# Side-chain replacements at a nanobody interface with a GIY-YIG nuclease family protein

The target was a bacterial GIY-YIG nuclease family protein: MTETRLEGPFRLTVDEIDSAIGAKTAGTFAIGHVDHLGRFVVQHVGRSDSDLRAQLRNKIGAEPYFKHLCFGTPKEAFEKECELFHAFQPPGNFLHPERPPGTDWKCPCCLVMSFRR

The starting nanobody, numbered sequentially along its chain, was: ELQLVESGGGLVQAGGSLTVSCAASGFTFSIYNMGWSRQAPGKERELVAMISNSGRTGYADTVEGRFTISRDNAKNTLYLQMNSLKPEDTAMYYCVAKYATIDGSDGVVSEYWGQGTQVTVSG

A model of the two together, with the target as the first chain:
Amino acid sequence: MTETRLEGPFRLTVDEIDSAIGAKTAGTFAIGHVDHLGRFVVQHVGRSDSDLRAQLRNKIGAEPYFKHLCFGTPKEAFEKECELFHAFQPPGNFLHPERPPGTDWKCPCCLVMSFRR
Amino acid sequence: ELQLVESGGGLVQAGGSLTVSCAASGFTFSIYNMGWSRQAPGKERELVAMISNSGRTGYADTVEGRFTISRDNAKNTLYLQMNSLKPEDTAMYYCVAKYATIDGSDGVVSEYWGQGTQVTVSG
Repeated sequence: MTETRLEGPFRLTVDEIDSAIGAKTAGTFAIGHVDHLGRFVVQHVGRSDSDLRAQLRNKIGAEPYFKHLCFGTPKEAFEKECELFHAFQPPGNFLHPERPPGTDWKCPCCLVMSFRR
Repeated sequence: ELQLVESGGGLVQAGGSLTVSCAASGFTFSIYNMGWSRQAPGKERELVAMISNSGRTGYADTVEGRFTISRDNAKNTLYLQMNSLKPEDTAMYYCVAKYATIDGSDGVVSEYWGQGTQVTVSG
């Protein structure tokens, strides 16, 4: 069980994206659908380092709903994306989240995997 | 309750083809995201292919263009068609079923693995 702190679910539409996210910001998201028990089924996670609204708009049509969390820095968004990726490993996420070139960011969940097992 | 049983593995020559199957029972197959993972001796498990409940597919770069994942929801069966096989494809192949949800603030993952079917590519 993982506490996600993601806001939503909201419908993945321009109007709801713009209402939920008031500014150009870094952030982390999940997209998916809602099952018959009212649970949000996670199908893909991702982030934006600079403009979460634009990133979510590119996903319109892929899934009916989104959840999100905004951050003041892209490093925080990367770390959250890593947490969601490791917790859910959704079908839309084949590869581990990538850090931008030139950064030394570390995934908080991978912990130098080669000596953790 | 939930069971995943792989079959169809065996010995095949390099360049050959093989289909592995996974029979699922004990759950509503059509709502689960399904996948194939493989593990070669001395190596970490590698996700090979995934297919969502709606039929969207994804593949590892190492198999794209050679492998095809598919599902038959009427038969509760997952398939992996493997073409142009290479010795590097030698591994135990596992069927995986996943249903990941967020209910309120809490993420919950149901993940099941079969016992695997061995694929050995010689030559």

All structures and outcomes described here were predicted by a model, not measured in an experiment.

## CDR1 and CDR3 against the target

The first mutant carried N33->R in CDR1, where the asparagine had hydrogen-bonded to target Q43 and rested against P91. The modelled interaction became much weaker, so the starting design remained the baseline. Arginine lay against target Q89 and P91 without the Q43 bond, and the binder shifted, taking its L47 and A60 off target F94. The long side chain probably did not fit the original arrangement.

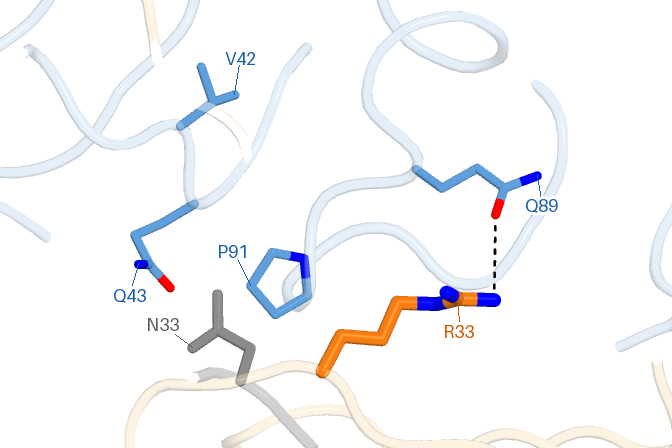
N33->R beside target V42, Q43, Q89 and P91, with the old side chain gray, the new one orange and target residues blue. Here and below, any dashes link polar atoms that lie close in one sampled model; the discussion ignores those that don't recur across predictions.

In M50->I + Y59->M + I102->N, the methionine had contacted target P91 and F94, the tyrosine had grazed F94, and the isoleucine had nestled among target T4, F40, V42, K67 and F88. This set was predicted to destabilize the complex greatly. The CDR2 contacts persisted, while binder N102 kept a backbone bond to target F40 and gained hydrogen bonds to T4 and K67, but lost packing against F40 and V42. Polar bonds may have been a poor exchange for hydrophobic contact, although this replacement was not tested alone.

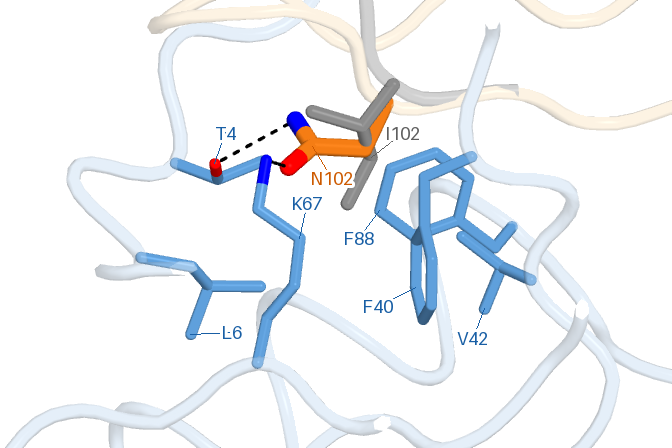
I102->N among target T4, L6, F40, V42, K67 and F88.

The mutant G58->I + K98->L + Y99->E changed a glycine at the edge of target F94, a lysine bonded to target Q89, and a tyrosine that bonded to target D35 and leaned on V41. The computed interaction was far weaker. The binder could not be placed reliably, which left no contacts from which to apportion the loss.

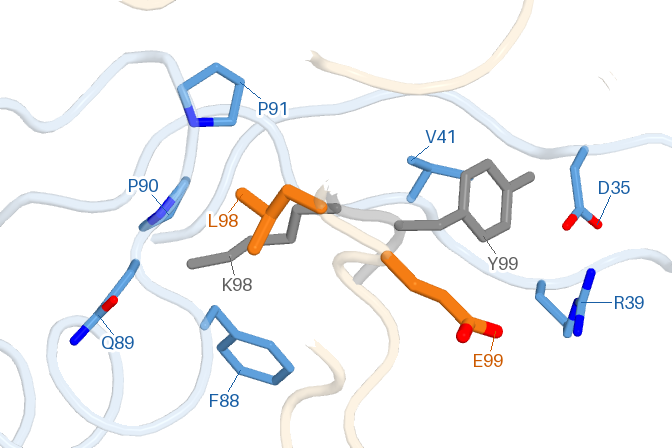
K98->L + Y99->E laid onto the baseline pose, near target D35, R39, V41 and Q89.

## CDR2 near target Q43 and E63

N53->Y + R56->I + T101->D replaced an asparagine bonded to target Q43, an arginine just reaching target A62, and a threonine lying against target R39 and V41. A large destabilization was predicted. No dependable binding geometry emerged, and the effects of the replacements could not be separated.

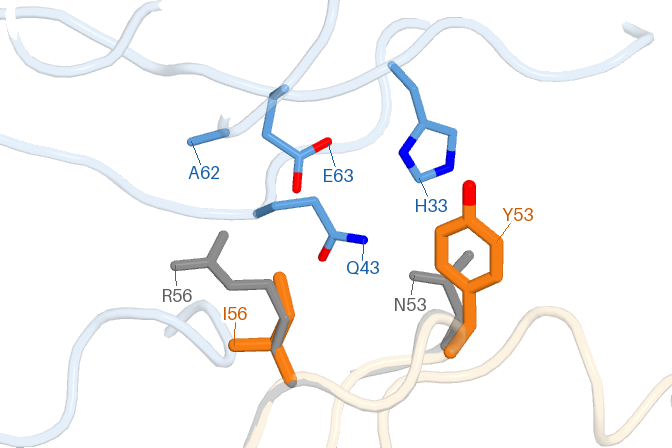
N53->Y + R56->I laid onto the baseline pose, near target H33, Q43, A62 and E63.

N53->Y was then made alone, again removing the asparagine that bonded to target Q43. The modelled interaction grew stronger, and this mutant became the baseline. Tyrosine hydrogen-bonded to target H33 and E63 while lying against H33 and Q43, so its ring and hydroxyl probably supplied surface and reach that asparagine lacked. The preceding loss therefore seemed to involve R56->I, T101->D or the combination.

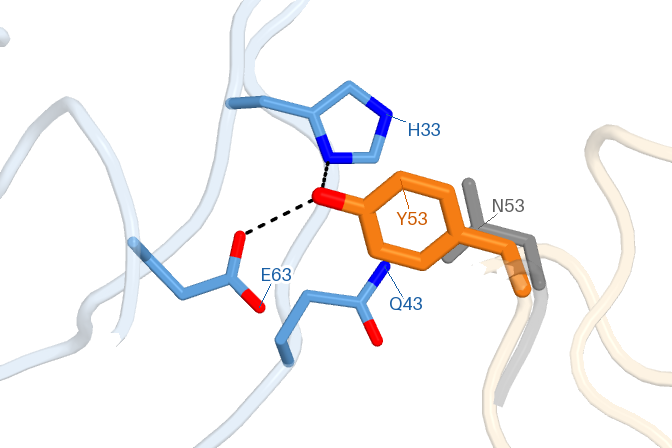
N53->Y with target H33, Q43 and E63.

The neighbouring replacement, S52->R, altered a serine in contact with target P91. It was predicted to destabilize the complex severely. Arginine retained that contact, reached target Q43 and formed a salt bridge with E63, so the contacts did not explain the result. Crowding at a site suited to a small residue was one possibility.

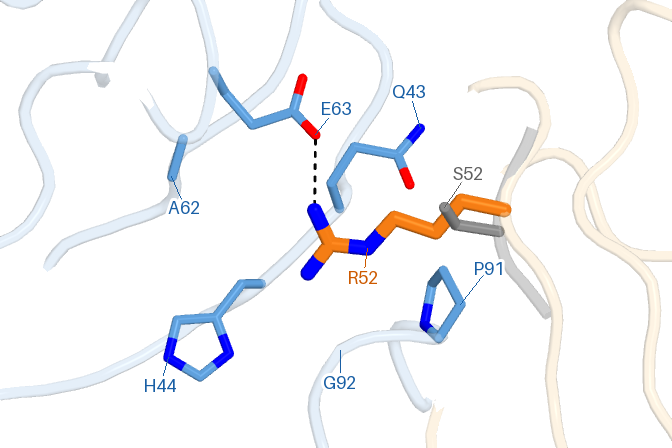
S52->R near target Q43, E63 and P91.

## CDR3 and the surface around target F94

A100->K + D103->I + V108->I lay entirely within CDR3. The alanine had paired its backbone with target V42 and touched F88, the aspartate had met target R39, and the valine had skimmed target M1 and F88. The predicted interaction weakened sharply. No trustworthy placement was found; lysine may have been too large for the alanine's site, but its effect was not isolated.

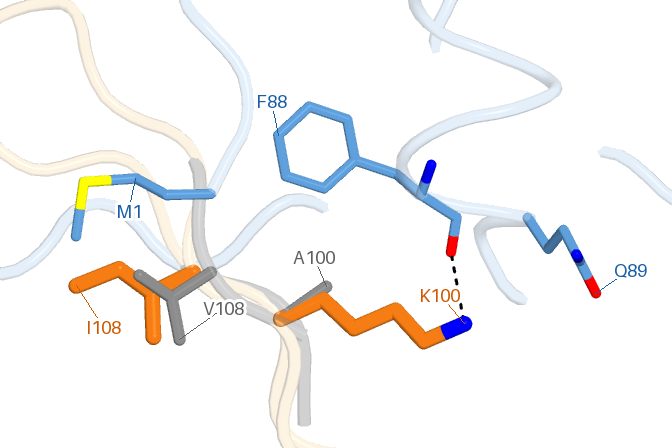
A100->K + V108->I near target M1, F88 and Q89.

Y59->N exchanged a CDR2 tyrosine that only brushed target F94. The modelled interaction was essentially unchanged, and the baseline kept its tyrosine. Asparagine made the same marginal contact, suggesting that the ring contributed little to the interface.

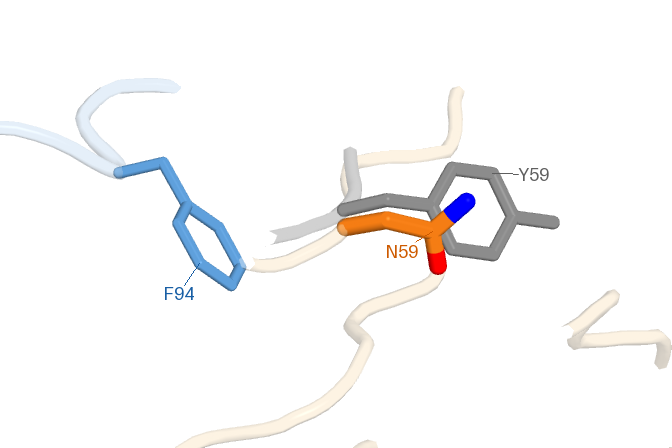
Y59->N beside target F94.

G58->N + T101->V + S105->D changed the glycine near target F94, the threonine against target R39 and V41, and a serine whose backbone bonded to target T4. Together they were predicted to stabilize the complex, and all were carried into the baseline. Binder N58 bonded to the backbone of target P91 and settled against F94, and binder Y53 gained packing with target E63. Binder V101 and D105 preserved the earlier contacts, although the aspartate sat near the like charge of target E3. The added CDR2 contacts offered a plausible explanation, but no single replacement could be credited.

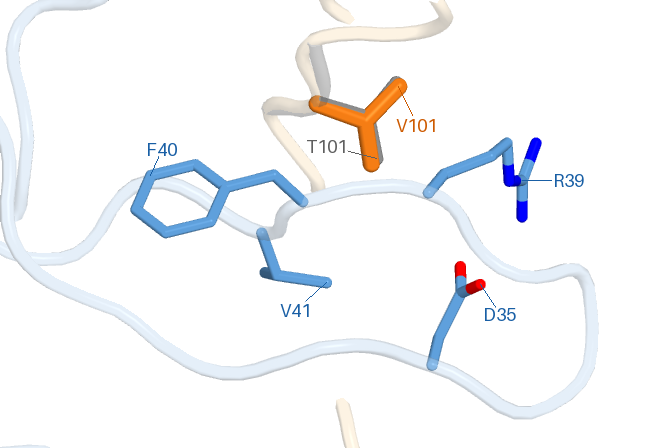
T101->V with target D35, R39, F40 and V41.

V101->P replaced the new valine, which lay against target R39 and V41. The computed interaction became much weaker. Proline kept only the R39 contact, while binder S52 and Y53 lost packing with target P91 and E63, respectively. Because the flanking binder residues paired their backbones with a target strand, proline's constrained ring probably distorted a segment that needed to lie extended.

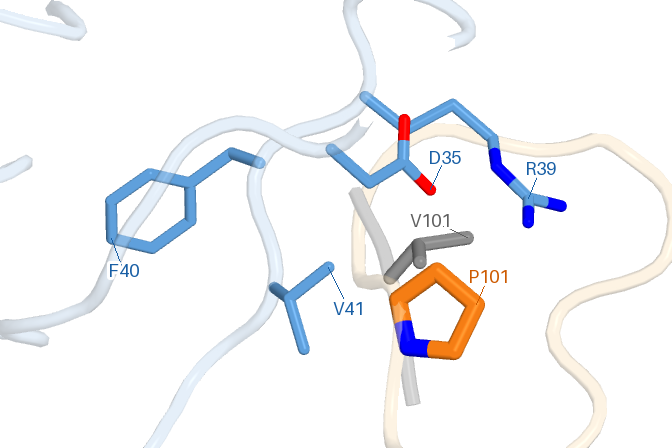
V101->P with target D35, R39, F40 and V41.

## Side chains facing the target's strands

N33->V removed the CDR1 amide that bonded to target Q43 and touched P91. The model predicted a less stable complex. Valine still met P91 but could not bond to Q43, and binder Y53 lost its hold on target E63. A compact shape was apparently insufficient here without a polar group.

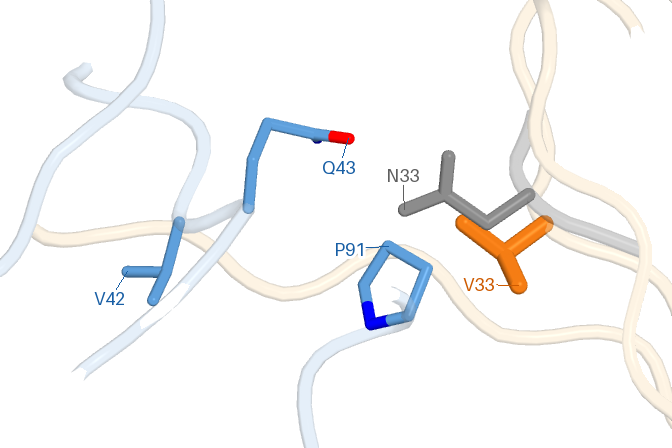
N33->V beside target V42, Q43 and P91.

In Y53->R, the outgoing tyrosine had bonded to target H33 and E63 and lain against both, as well as Q43. The modelled interaction weakened greatly. Arginine engaged only H33, forming no salt bridge with E63, and binder M50 came away from target F94. A flexible cation seemed unable to span the site as the ring had.

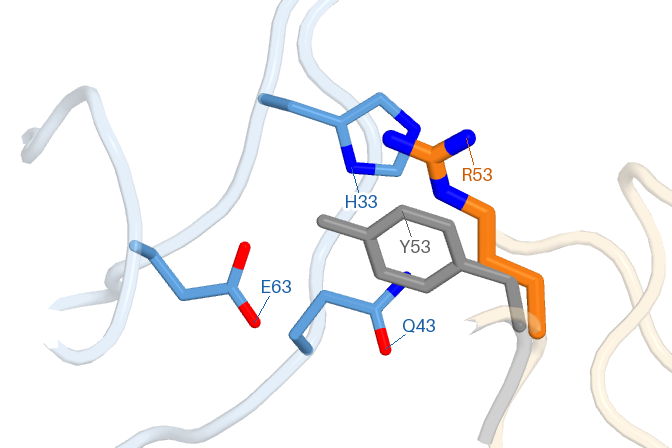
Y53->R with target H33, Q43 and E63.

A100->W changed the alanine that paired with the backbone of target V42 and touched F88. Severe destabilization was predicted, and the binder's position became uncertain. Backbone pairing holds a residue close to its partner, which probably left no room for an indole ring. The earlier mutant containing A100->K was consistent with such a size limit.

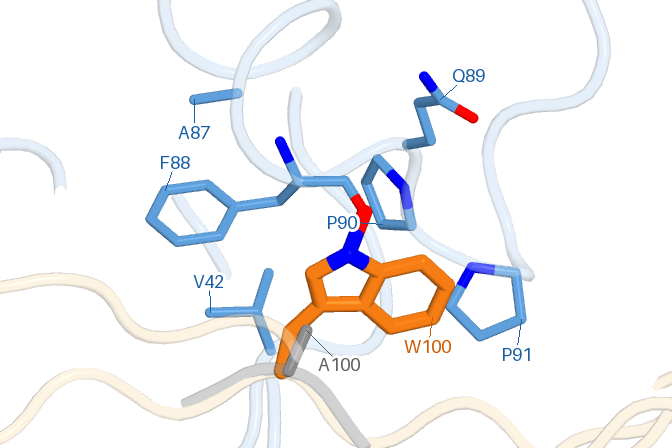
A100->W near target V42, A87, F88 and Q89.

Y99->E, previously part of a combination, was next applied alone to the tyrosine that bonded to target D35 and covered V41. The result was a far weaker modelled interaction. Glutamate formed a salt bridge with target R39, but gave up the tyrosine's contacts and placed a negative charge near D35. Binder N33 also lost its bond to target Q43. Repulsion and lost contacts probably outweighed the new ion pair.

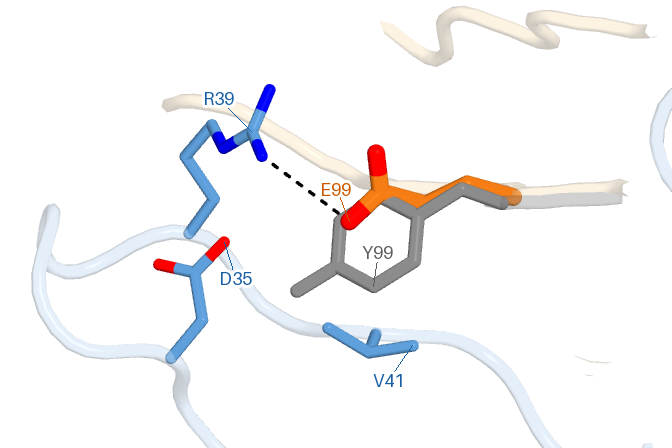
Y99->E with target D35, R39 and V41.

N33->D put an acid in place of the asparagine contacting target Q43 and P91. The predicted interaction strengthened, and the replacement entered the baseline. Aspartate kept the same hydrogen bond and packing, so the contacts did not account for the gain. Its carboxylate may have accepted the bond from Q43 more favorably while occupying nearly the same space.

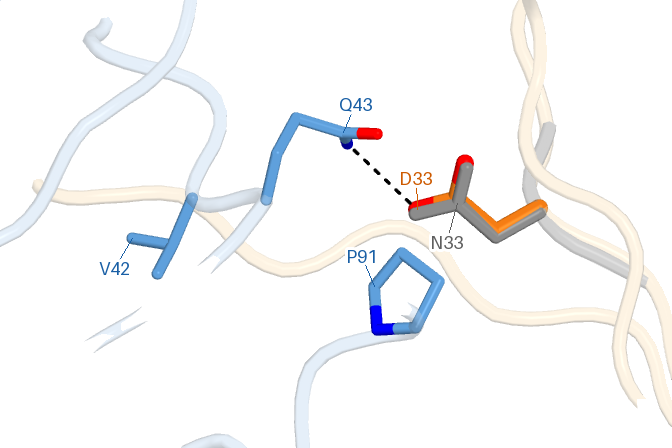
N33->D beside target V42, Q43 and P91.

## The target's N-terminus, F88 and H33

D33->N + D105->S + V109->T restored the starting residues at the positions bonded to target Q43 and T4, and changed a valine resting on target F88. The complex was predicted to be much less stable. Both restored residues kept their bonds, and the like-charge approach to target E3 disappeared. Binder T109 bonded to the backbone of target A87 instead of covering F88, and binder K98 lost a bond to the F88 backbone. Undoing N33->D probably contributed, and lost hydrophobic contact may have added to the cost.

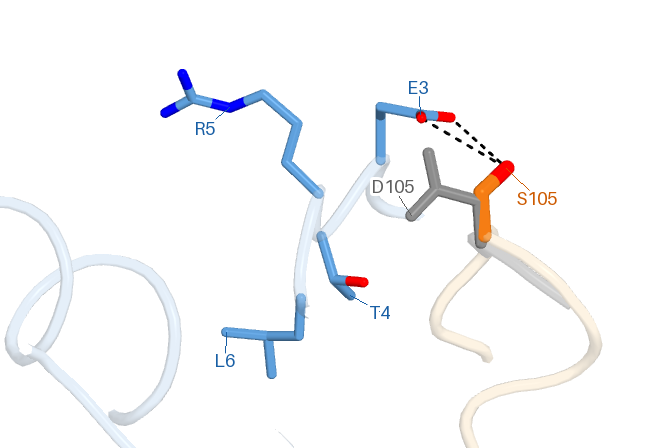
D105->S beside target E3, T4, R5 and L6.

Y53->K replaced the tyrosine that bonded to target H33 and E63 and lay against H33 and Q43. The modelled interaction got weaker, and the baseline was retained. Like arginine, lysine engaged only H33, again suggesting that length and positive charge could not substitute for the ring and its hydroxyl.

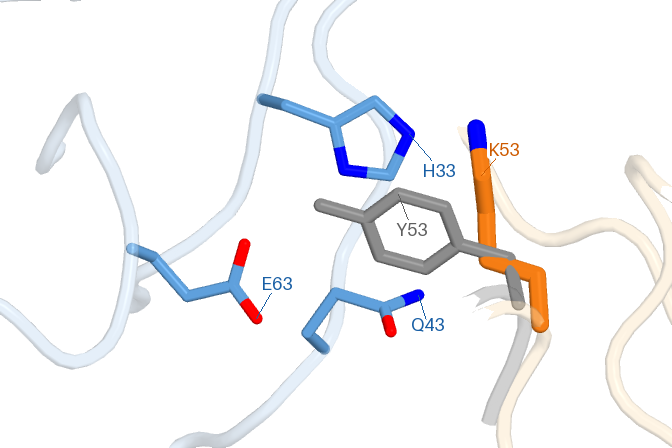
Y53->K with target H33, Q43 and E63.

## The interface as a whole

The best design carried N33->D + N53->Y + G58->N + T101->V + S105->D. Its interface was modelled with confidence, and its predicted interaction was far stronger than that of the starting nanobody.

Its sequence was: ELQLVESGGGLVQAGGSLTVSCAASGFTFSIYDMGWSRQAPGKERELVAMISYSGRTNYADTVEGRFTISRDNAKNTLYLQMNSLKPEDTAMYYCVAKYAVIDGDDGVVSEYWGQGTQVTVSG

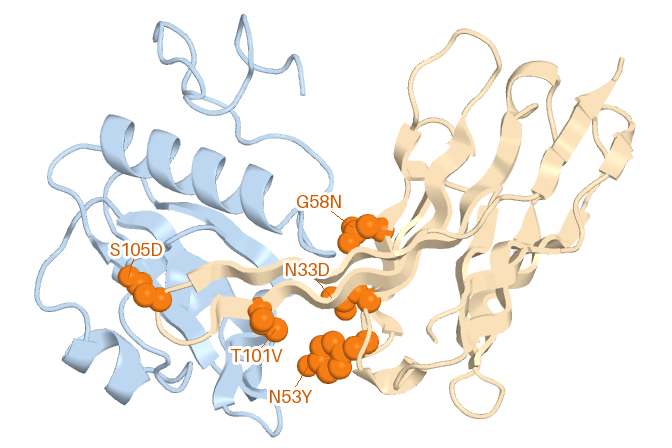
The whole final complex, with the target pale blue, the binder pale orange and side chains that differ from the start as orange spheres.

The predictions favored a CDR3 whose backbone paired with target F40 and V42 and with T2 and T4. Along this binder loop, they favored tyrosine at 99 facing target D35 and V41, a small alanine at 100, and a beta-branched valine or threonine at 101. Hydrophobic binder residues at 102 and 109 against target F88, and lysine at 98, also appeared preferable, although that evidence came only from combined replacements.

Elsewhere in the binder, the models favored a short hydrogen-bond acceptor at 33 for target Q43, with aspartate the best tried, a small serine at 52, and tyrosine at 53 spanning target H33, Q43 and E63. Binder L47, M50, N58 and A60 surrounded target F94, while position 59 seemed to matter little. The predictions argued against bulky residues at binder positions 33, 52 and 100, cations at 53, an acid at 99 and proline at 101, and against giving up established packing for a new hydrogen bond or salt bridge.